# Designing a minibinder for an avian galectin

The target is a galectin from birds.

Target sequence: MPRMLITITGTMNAKPKRFSLDFKRGHDIAFHFNPRFDDSYGKVIVCNSMLQNNWGKEERTAPQFPFEAGKPFKVQVLCEADHFKVAVNDAHLLQYNHREKRLNEVTKLCIAGDISLTSVMPTMI

Starting binder: MKTKTVVINFGPPPRFAYQISEEGNIIYVYDFDEEKWVPAIEKDAEEIEELSEEEIDELVREYLEEQQ

Modelled complex:
């Protein structure tokens, strides 16, 4: 996945609870990106990794929550040397430092939750 | 389209993406050139539910080979 930009577009469901992007290395989740409308303390974006069946420490570093119920969105995820970089609607949102460093073995993206997906485009930059 | 699960394989060729319809009876495969989801594989929802991820991957790969 090094130097790969993945662009997805879709529409948030009308009454969403949450959705996730899981960038996977086999069974491991190198990067879990999880916007939640329904977290105990309100809207938050939770990021983590699941390595050898163990979740690590949650990161909640996004300075804003750019997703809106019922509205279209664009998410861009760029794999850089030291971190994933995430932009939403062309505005930078967060960075996630690599915990899984075997980036060439991260070969699958799974998307789940309360969205309707319109397009997906993996691009090398 | 509402989606149950979307999978994008961007590893070894061929790359592909699929999603399963809300009713669970259609596997949509993404056409990267046309930029659209194609209703590629239709089966009973119970049959698709019983398939493993690897089995779905193989169905999608077979579909793509038939399109060449």
């Amino acid at each position: 996945m090094p130097r790969m930009l993945i662009t997805i577009t879709g529409t948030m469901n009308a009454k969403p609870k949450r959705f996730s992007l899981d960038f996977k290395r086999g069974h491991d989740i190198a990067f879990h990106f999880n916007p939640r409308f329904d977290d105990s303390y309100g809207k938050v974006i939770v990021c983590n990794s699941m390595l050898q069946n163990n979740w690590g420490k949650e990161e909640r570093t996004a300075p804003q929550f750019p997703f809106e119920a019922g509205k279209p969105f664009k998410v861009q995820v760029l794999c850089e040397a030291d971190h994933f970089k995430v932009a939403v609607n062309d505005a930078h949102l967060l960075q996630y430092n690599h915990r899984e460093k075997r980036l060439n073995e991260v070969t699958k993206l799974c998307i789940a939750g309360d969205i309707s997906l319109t397009s997906v485009m993996p691009t090398m930059i | 389209m509402k989606t149950k699960t979307v999978v994008i394989n961007f590893g070894p060729p061929p790359r592909f993406a699929y999603q399963i319809s809300e009713e669970g009876n259609i596997i949509y495969v993404y056409d990267f050139d046309e930029e659209k989801w194609v209703p590629a594989i239709e089966k009973d929802a119970e049959e698709i539910e019983e398939l493993s991820e690897e089995e779905i991957d193989e169905l999608v790969r077979e579909y793509l080979e038939e399109q060449q």

Every structure and outcome here is a computed prediction, and none has been checked by experiment.

## The first strand and the aromatic side chains

Q: What does V6M/F10Q/W37M do? Binder V6 pairs its backbone with target I111, F10 nestles among target M1, M4, I6 and V106 to L109, and W37 lies against target L117 and V120.

A: The modelled interaction gets much weaker, with no reliable placement of the binder. Polar glutamine probably suits F10's greasy pocket poorly, though any of the three replacements could contribute.

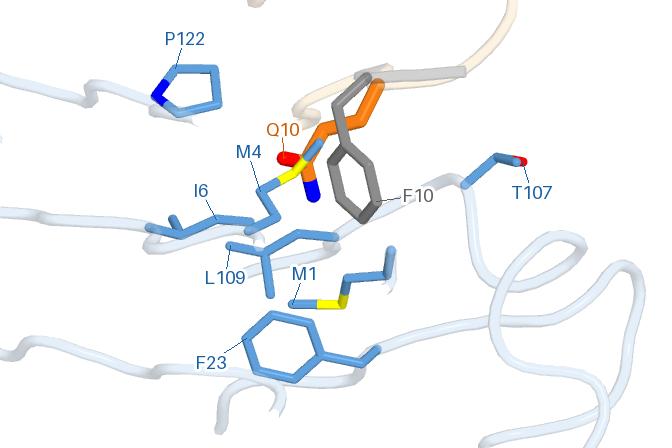
F10Q laid onto the earlier pose near target M1, M4, I6 and L109, with the old side chain gray, the new one orange and target residues blue. Dashes in these pictures mark polar contacts in a single prediction; a bond that most other predictions lack is treated as absent in the text.

Q: How about Y30L/F32L? These binder rings cover target S119 to P122.

A: The modelled interaction weakens. L30 makes no lasting contact, L32 only grazes target V120, and binder W37 loses its hydrogen bond to target T118. Leucine may be too short to cover this stretch.

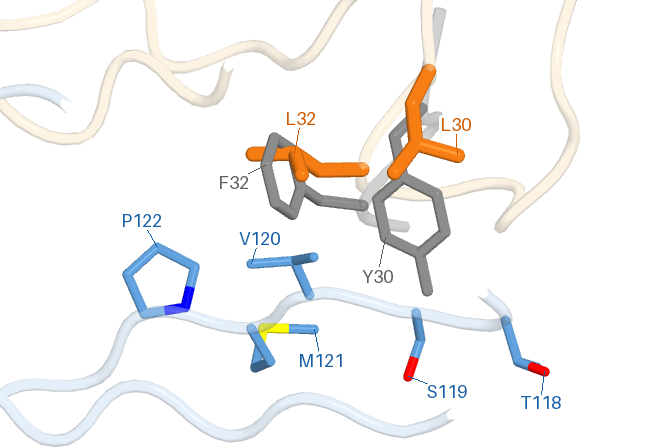
Y30L and F32L beside target T118 to P122.

## Around target K108

Q: What happens with A17E/E53R? Binder A17 brushes target V120, and E53, on the second helix, forms a salt bridge with target K108.

A: The modelled interaction becomes far weaker, and the binding pose is uncertain. Arginine may repel the lysine, while glutamate would bring charge close to a hydrophobic valine.

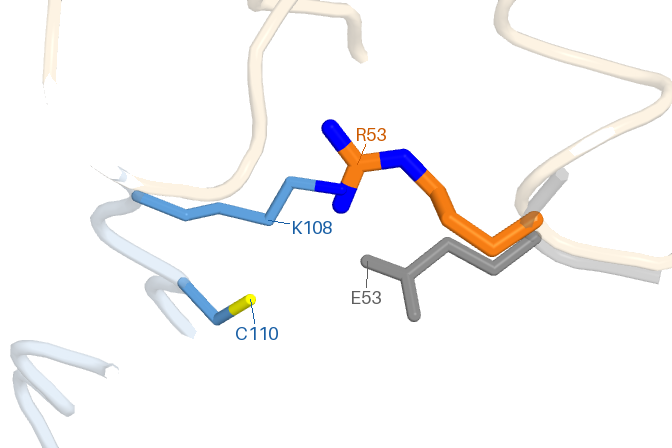
E53R laid onto the earlier pose near target K108 and C110.

Q: And V7Q/W37H? Binder V7 rests against target K108, while W37 covers target L117 and V120 and hydrogen-bonds to the T118 backbone.

A: A much weaker modelled interaction results, without a trustworthy pose. Both replacements trade hydrophobic surface for polarity, a plausible cost.

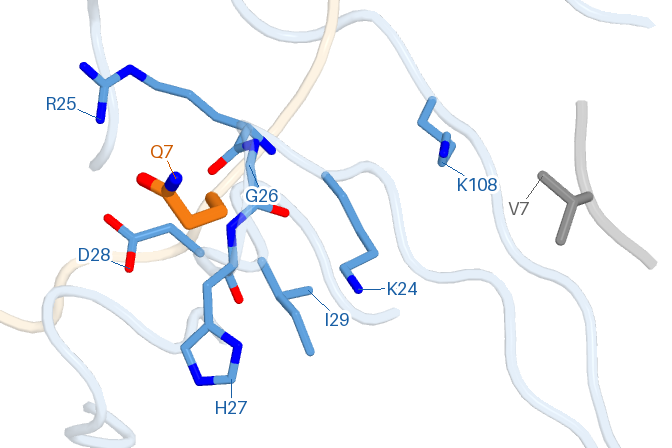
V7Q laid onto the earlier pose near target K108 and K24 to I29.

Q: What about T3N/K4A/E53Q? Binder T3 and K4 have no stable partners, and E53 pairs with target K108.

A: The modelled interaction gets stronger, making this the current lead. N3 hydrogen-bonds to target N13. A4 touches target I115 and forms backbone hydrogen bonds with it and G113, while Q53 holds target K108 through a neutral hydrogen bond. Longer strand pairing may explain the gain, but no replacement is tested alone.

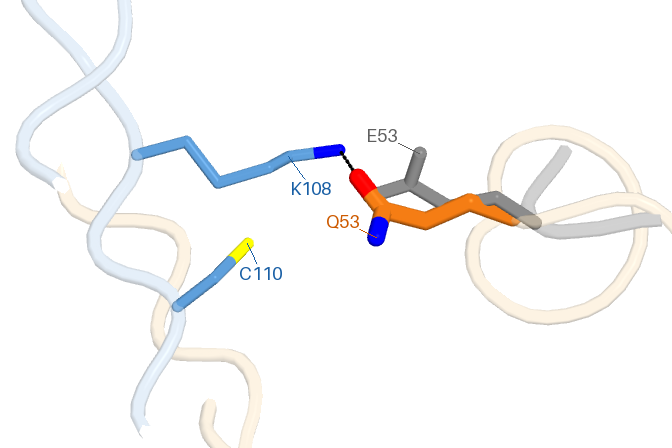
E53Q beside target K108 and C110.

## The loop at F10 and the second strand

Q: How does F10M/A17L/Y30Q fare? Binder F10 fills the pocket by target M4 and I6, A17 skims target V120, and Y30 lies on target S119 and V120.

A: The modelled interaction weakens sharply, leaving the pose in doubt. Removing both rings probably sacrifices broad packing surfaces, and leucine could crowd position 17.

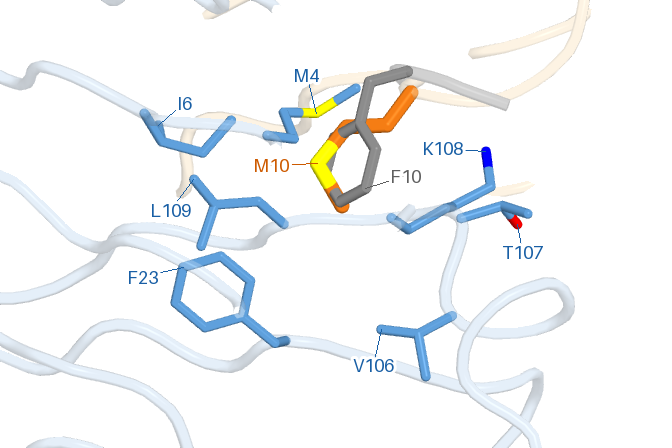
F10M among target M4, I6, F23 and V106 to L109.

Q: What comes of G11P/Q19K? Binder G11 makes a backbone hydrogen bond with target T107, and Q19 lightly touches target L117.

A: The modelled interaction is far weaker, with no dependable pose. Proline lacks a backbone NH and restricts the loop's shape, which could disrupt that pairing. The lysine's share is unknown.

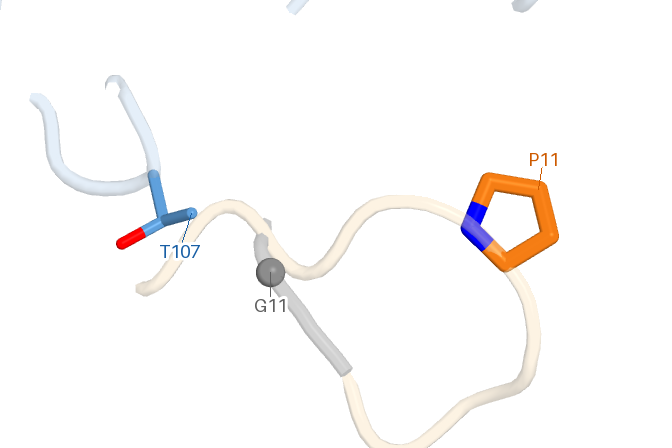
G11P laid onto the earlier pose beside target T107.

Q: What of N9G/A17G/Q19N? These binder strand residues make only glancing contacts: N9 with target T107 and K108, A17 with V120, and Q19 with L117.

A: The binder ends up with a much weaker modelled interaction and no settled position. Such light contacts hardly explain it, but glycines may destabilize the binder's own sheet.

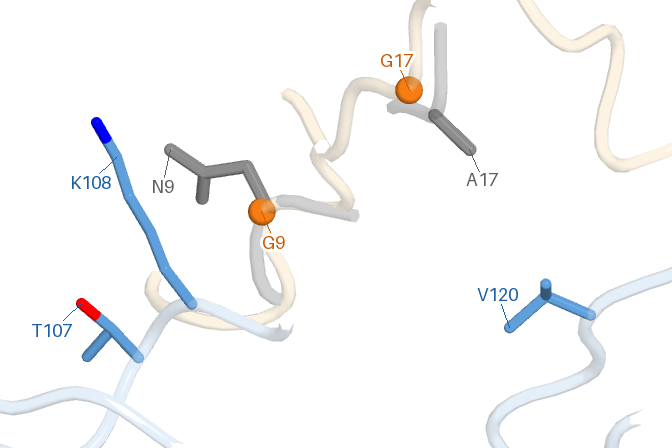
N9G and A17G with target T107, K108 and V120.

## The surface around target V120

Q: What does A4Y/I8L/F32E change? Binder A4 sits against target I115, I8 against target L109, I111 and V120, and F32 over target M121 and P122.

A: The modelled interaction gets far weaker, and no convincing pose emerges. Glutamate seems ill suited to F32's nonpolar partners, and tyrosine may be too bulky at position 4.

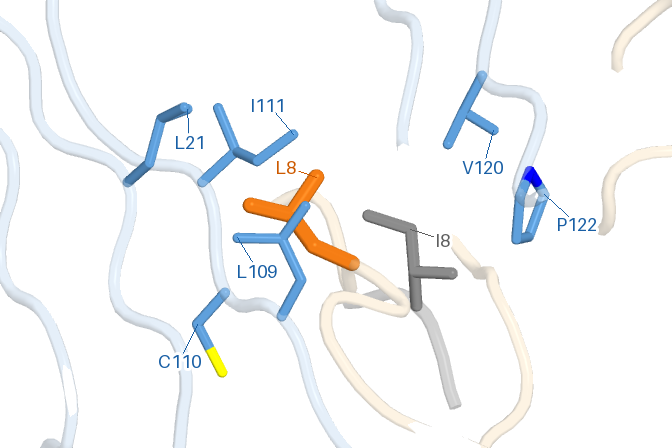
I8L laid onto the earlier pose near target L109, I111 and V120.

Q: Where does Q19M/D57V lead? Binder Q19 grazes target L117, while D57, on the second helix, forms a salt bridge with target K108.

A: It leads to a much weaker modelled interaction. Neither new residue keeps in touch with the target. Losing the charge pair is a likely cost, especially with position 53 already neutral.

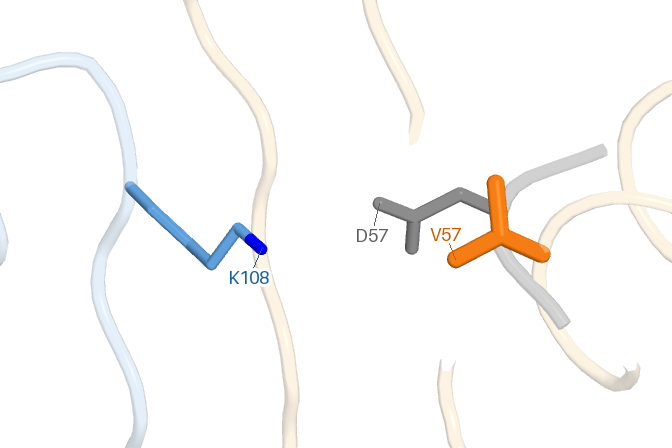
D57V near target K108.

Q: How about Y30K/F32W, replacing the binder rings over target S119 to P122?

A: The modelled interaction weakens greatly. K30 finds no stable partner, W32 just brushes target V120, and binder W37 loses its bond to target T118. Lysine offers no flat face, and the larger ring may fit poorly.

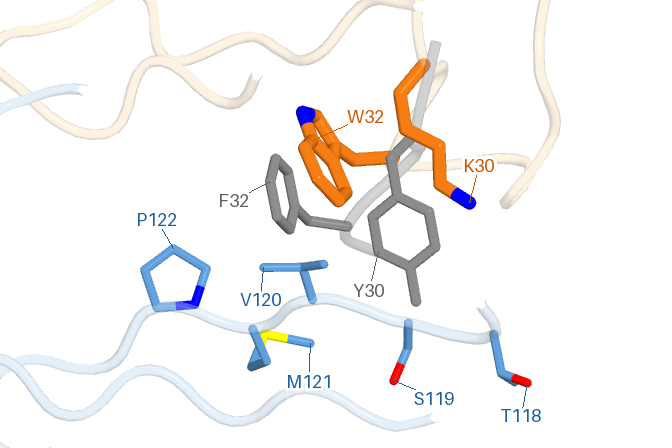
Y30K and F32W beside target T118 to P122.

Q: What follows from T5R/Y30F? Binder T5 skims target I111, and Y30 rests on target S119 and V120.

A: The modelled interaction strengthens, and both replacements join the current lead. R5 and F30 keep much the same contacts, while binder E35 now touches target M121. Dropping the hydroxyl may suit this largely nonpolar patch, though arginine could also contribute.

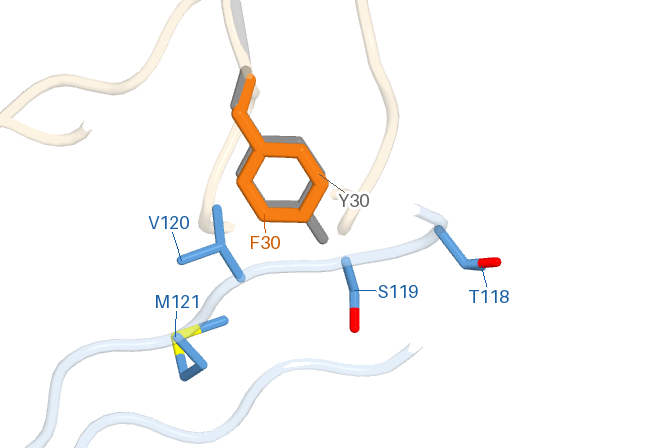
Y30F beside target T118 to M121.

## The pairing strand and its flanks

Q: What happens with V6H/F32V? Binder V6 pairs with target I111 and leans on L117, while F32 covers target M121 and P122.

A: The modelled interaction becomes much weaker. H6 preserves the pairing, but V32 no longer reaches target P122, and binder M1 and N3 lose their hydrogen bonds to the target. Reduced coverage and a loosened N-terminus could both matter.

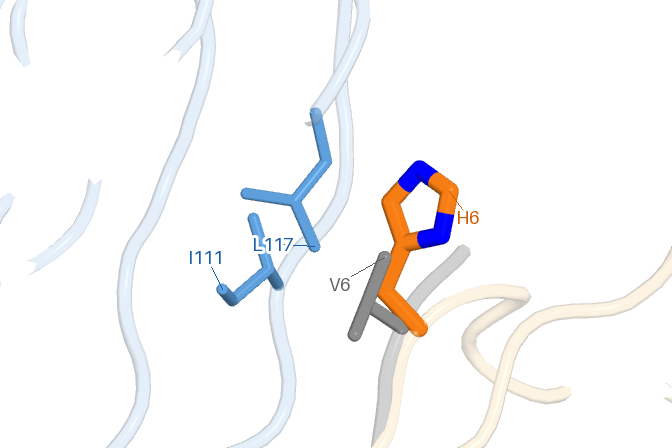
V6H beside target I111 and L117.

Q: And A4F/V6M/V7M? Along the binder's first strand, A4 pairs with target G113 and I115, V6 with target I111, and V7 touches target K108.

A: This gives a far weaker modelled interaction. The methionines retain the valines' contacts, but F4 loses its backbone pairing, and binder M1 and N3 let go too. Extra bulk probably pries this end of the strand away.

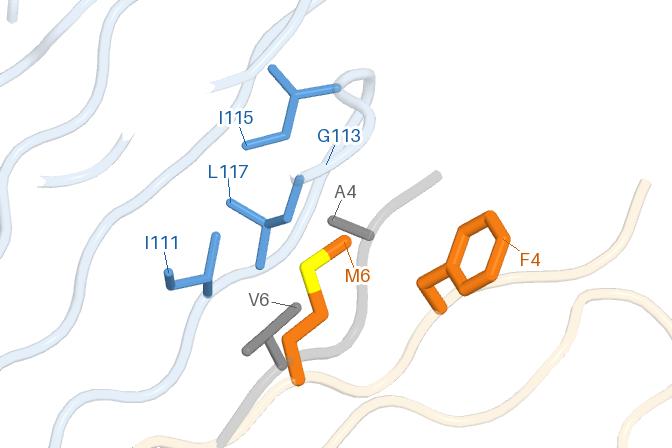
A4F and V6M near target I111, G113, I115 and L117.

Q: How does R5S/F30K fare? Binder R5 brushes target I111, and F30 lies on target S119 and V120.

A: The modelled interaction gets much weaker. S5 grazes target I111 and A112, K30 has no lasting contact, and the hydrogen bonds from binder M1 and N3 disappear. As with Y30K, the missing ring is a likely cause.

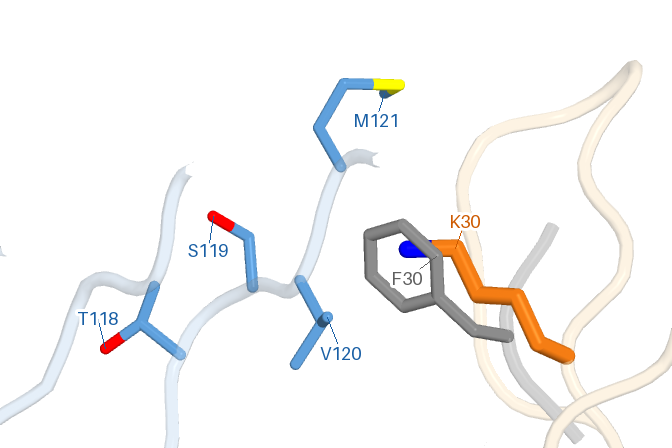
F30K near target T118 to M121.

## Around target L109 and P122

Q: What about F10L/D57E? Binder F10 occupies the pocket by target M4, I6 and L109, and D57 pairs with target K108.

A: The modelled interaction is greatly weakened. Yet L10 retains most pocket contacts and E57 keeps the salt bridge. Binder V7 slips off target K108, and R15 loses its hydrogen bond to target P122. These changes explain little, so exact side-chain shape may matter.

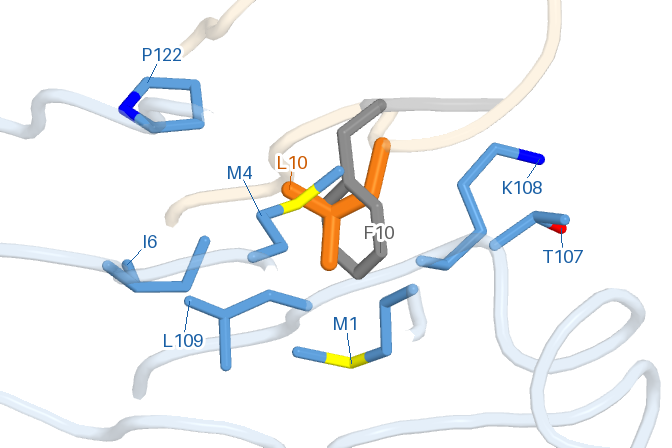
F10L among target M1, M4, I6 and T107 to L109.

Q: What does I8V/R15L do? Binder I8 pairs with target L109 and touches I111 and V120, while R15 rests on target P122 and hydrogen-bonds to its backbone.

A: The modelled interaction gets stronger, and this becomes the current lead. V8 keeps the pairing and its contact with target V120, giving up I111, which binder V6 now touches. L15 lies on target P122 without the hydrogen bond, and binder N9 gains one to target K108. Valine may let the strand settle, and leucine may suit proline's nonpolar ring, but their effects cannot be separated.

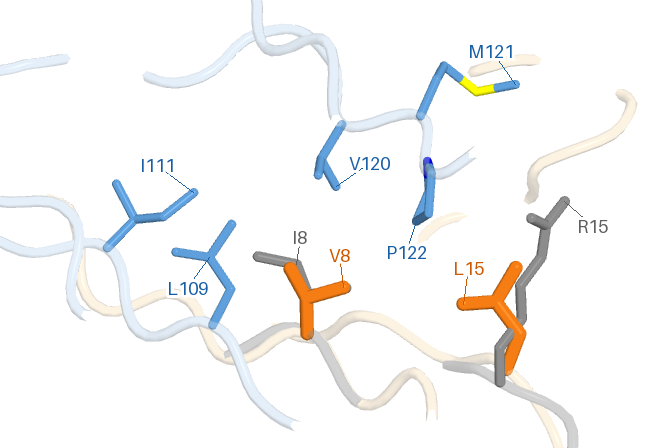
I8V and R15L near target L109, I111 and V120 to P122.

## The whole interface

The best design carries T3N/K4A/T5R/I8V/R15L/Y30F/E53Q. Its modelled interaction is far stronger than the starting binder's, and its interface is predicted with confidence.

Final sequence: MKNARVVVNFGPPPLFAYQISEEGNIIYVFDFDEEKWVPAIEKDAEEIEELSQEEIDELVREYLEEQQ

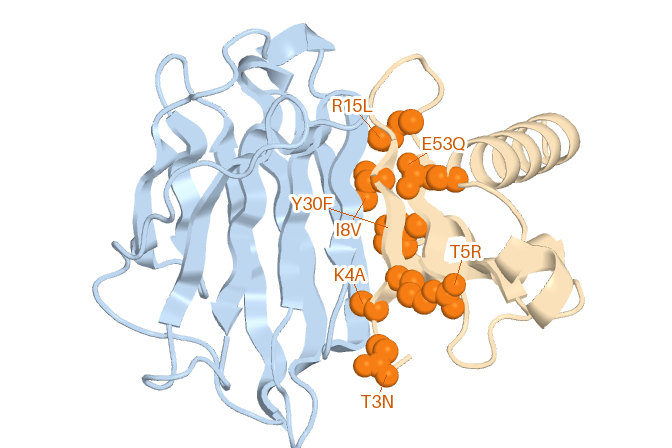
The final complex, with the target pale blue, the binder pale orange and side chains that differ from the start as orange spheres.

What does this galectin want? Replacements always come in groups here, so individual preferences are inferences. The predictions favor a binder strand that pairs with target T107 to I115 through the backbones of binder positions 4, 6, 8, 10 and 11. Compact side chains suit it: alanine at 4, valine at 6 to 8, and glycine at 11.

They also favor hydrophobic cover alongside that strand. Binder F10 fills the pocket by target M4 and I6, while F30, F32 and W37 spread over target S119 to P122, joined by L15. Target K108 is best met by aspartate at binder position 57, with neutral polar partners at 9 and 53.

The predictions argue against bulk at binder positions 4 and 6, proline at 11, glycines within the strands, and positive charge facing target K108. Above all, they favor keeping the rings at 10, 30, 32 and 37, since every design that swaps one for a smaller or non-aromatic side chain has a weaker modelled interaction.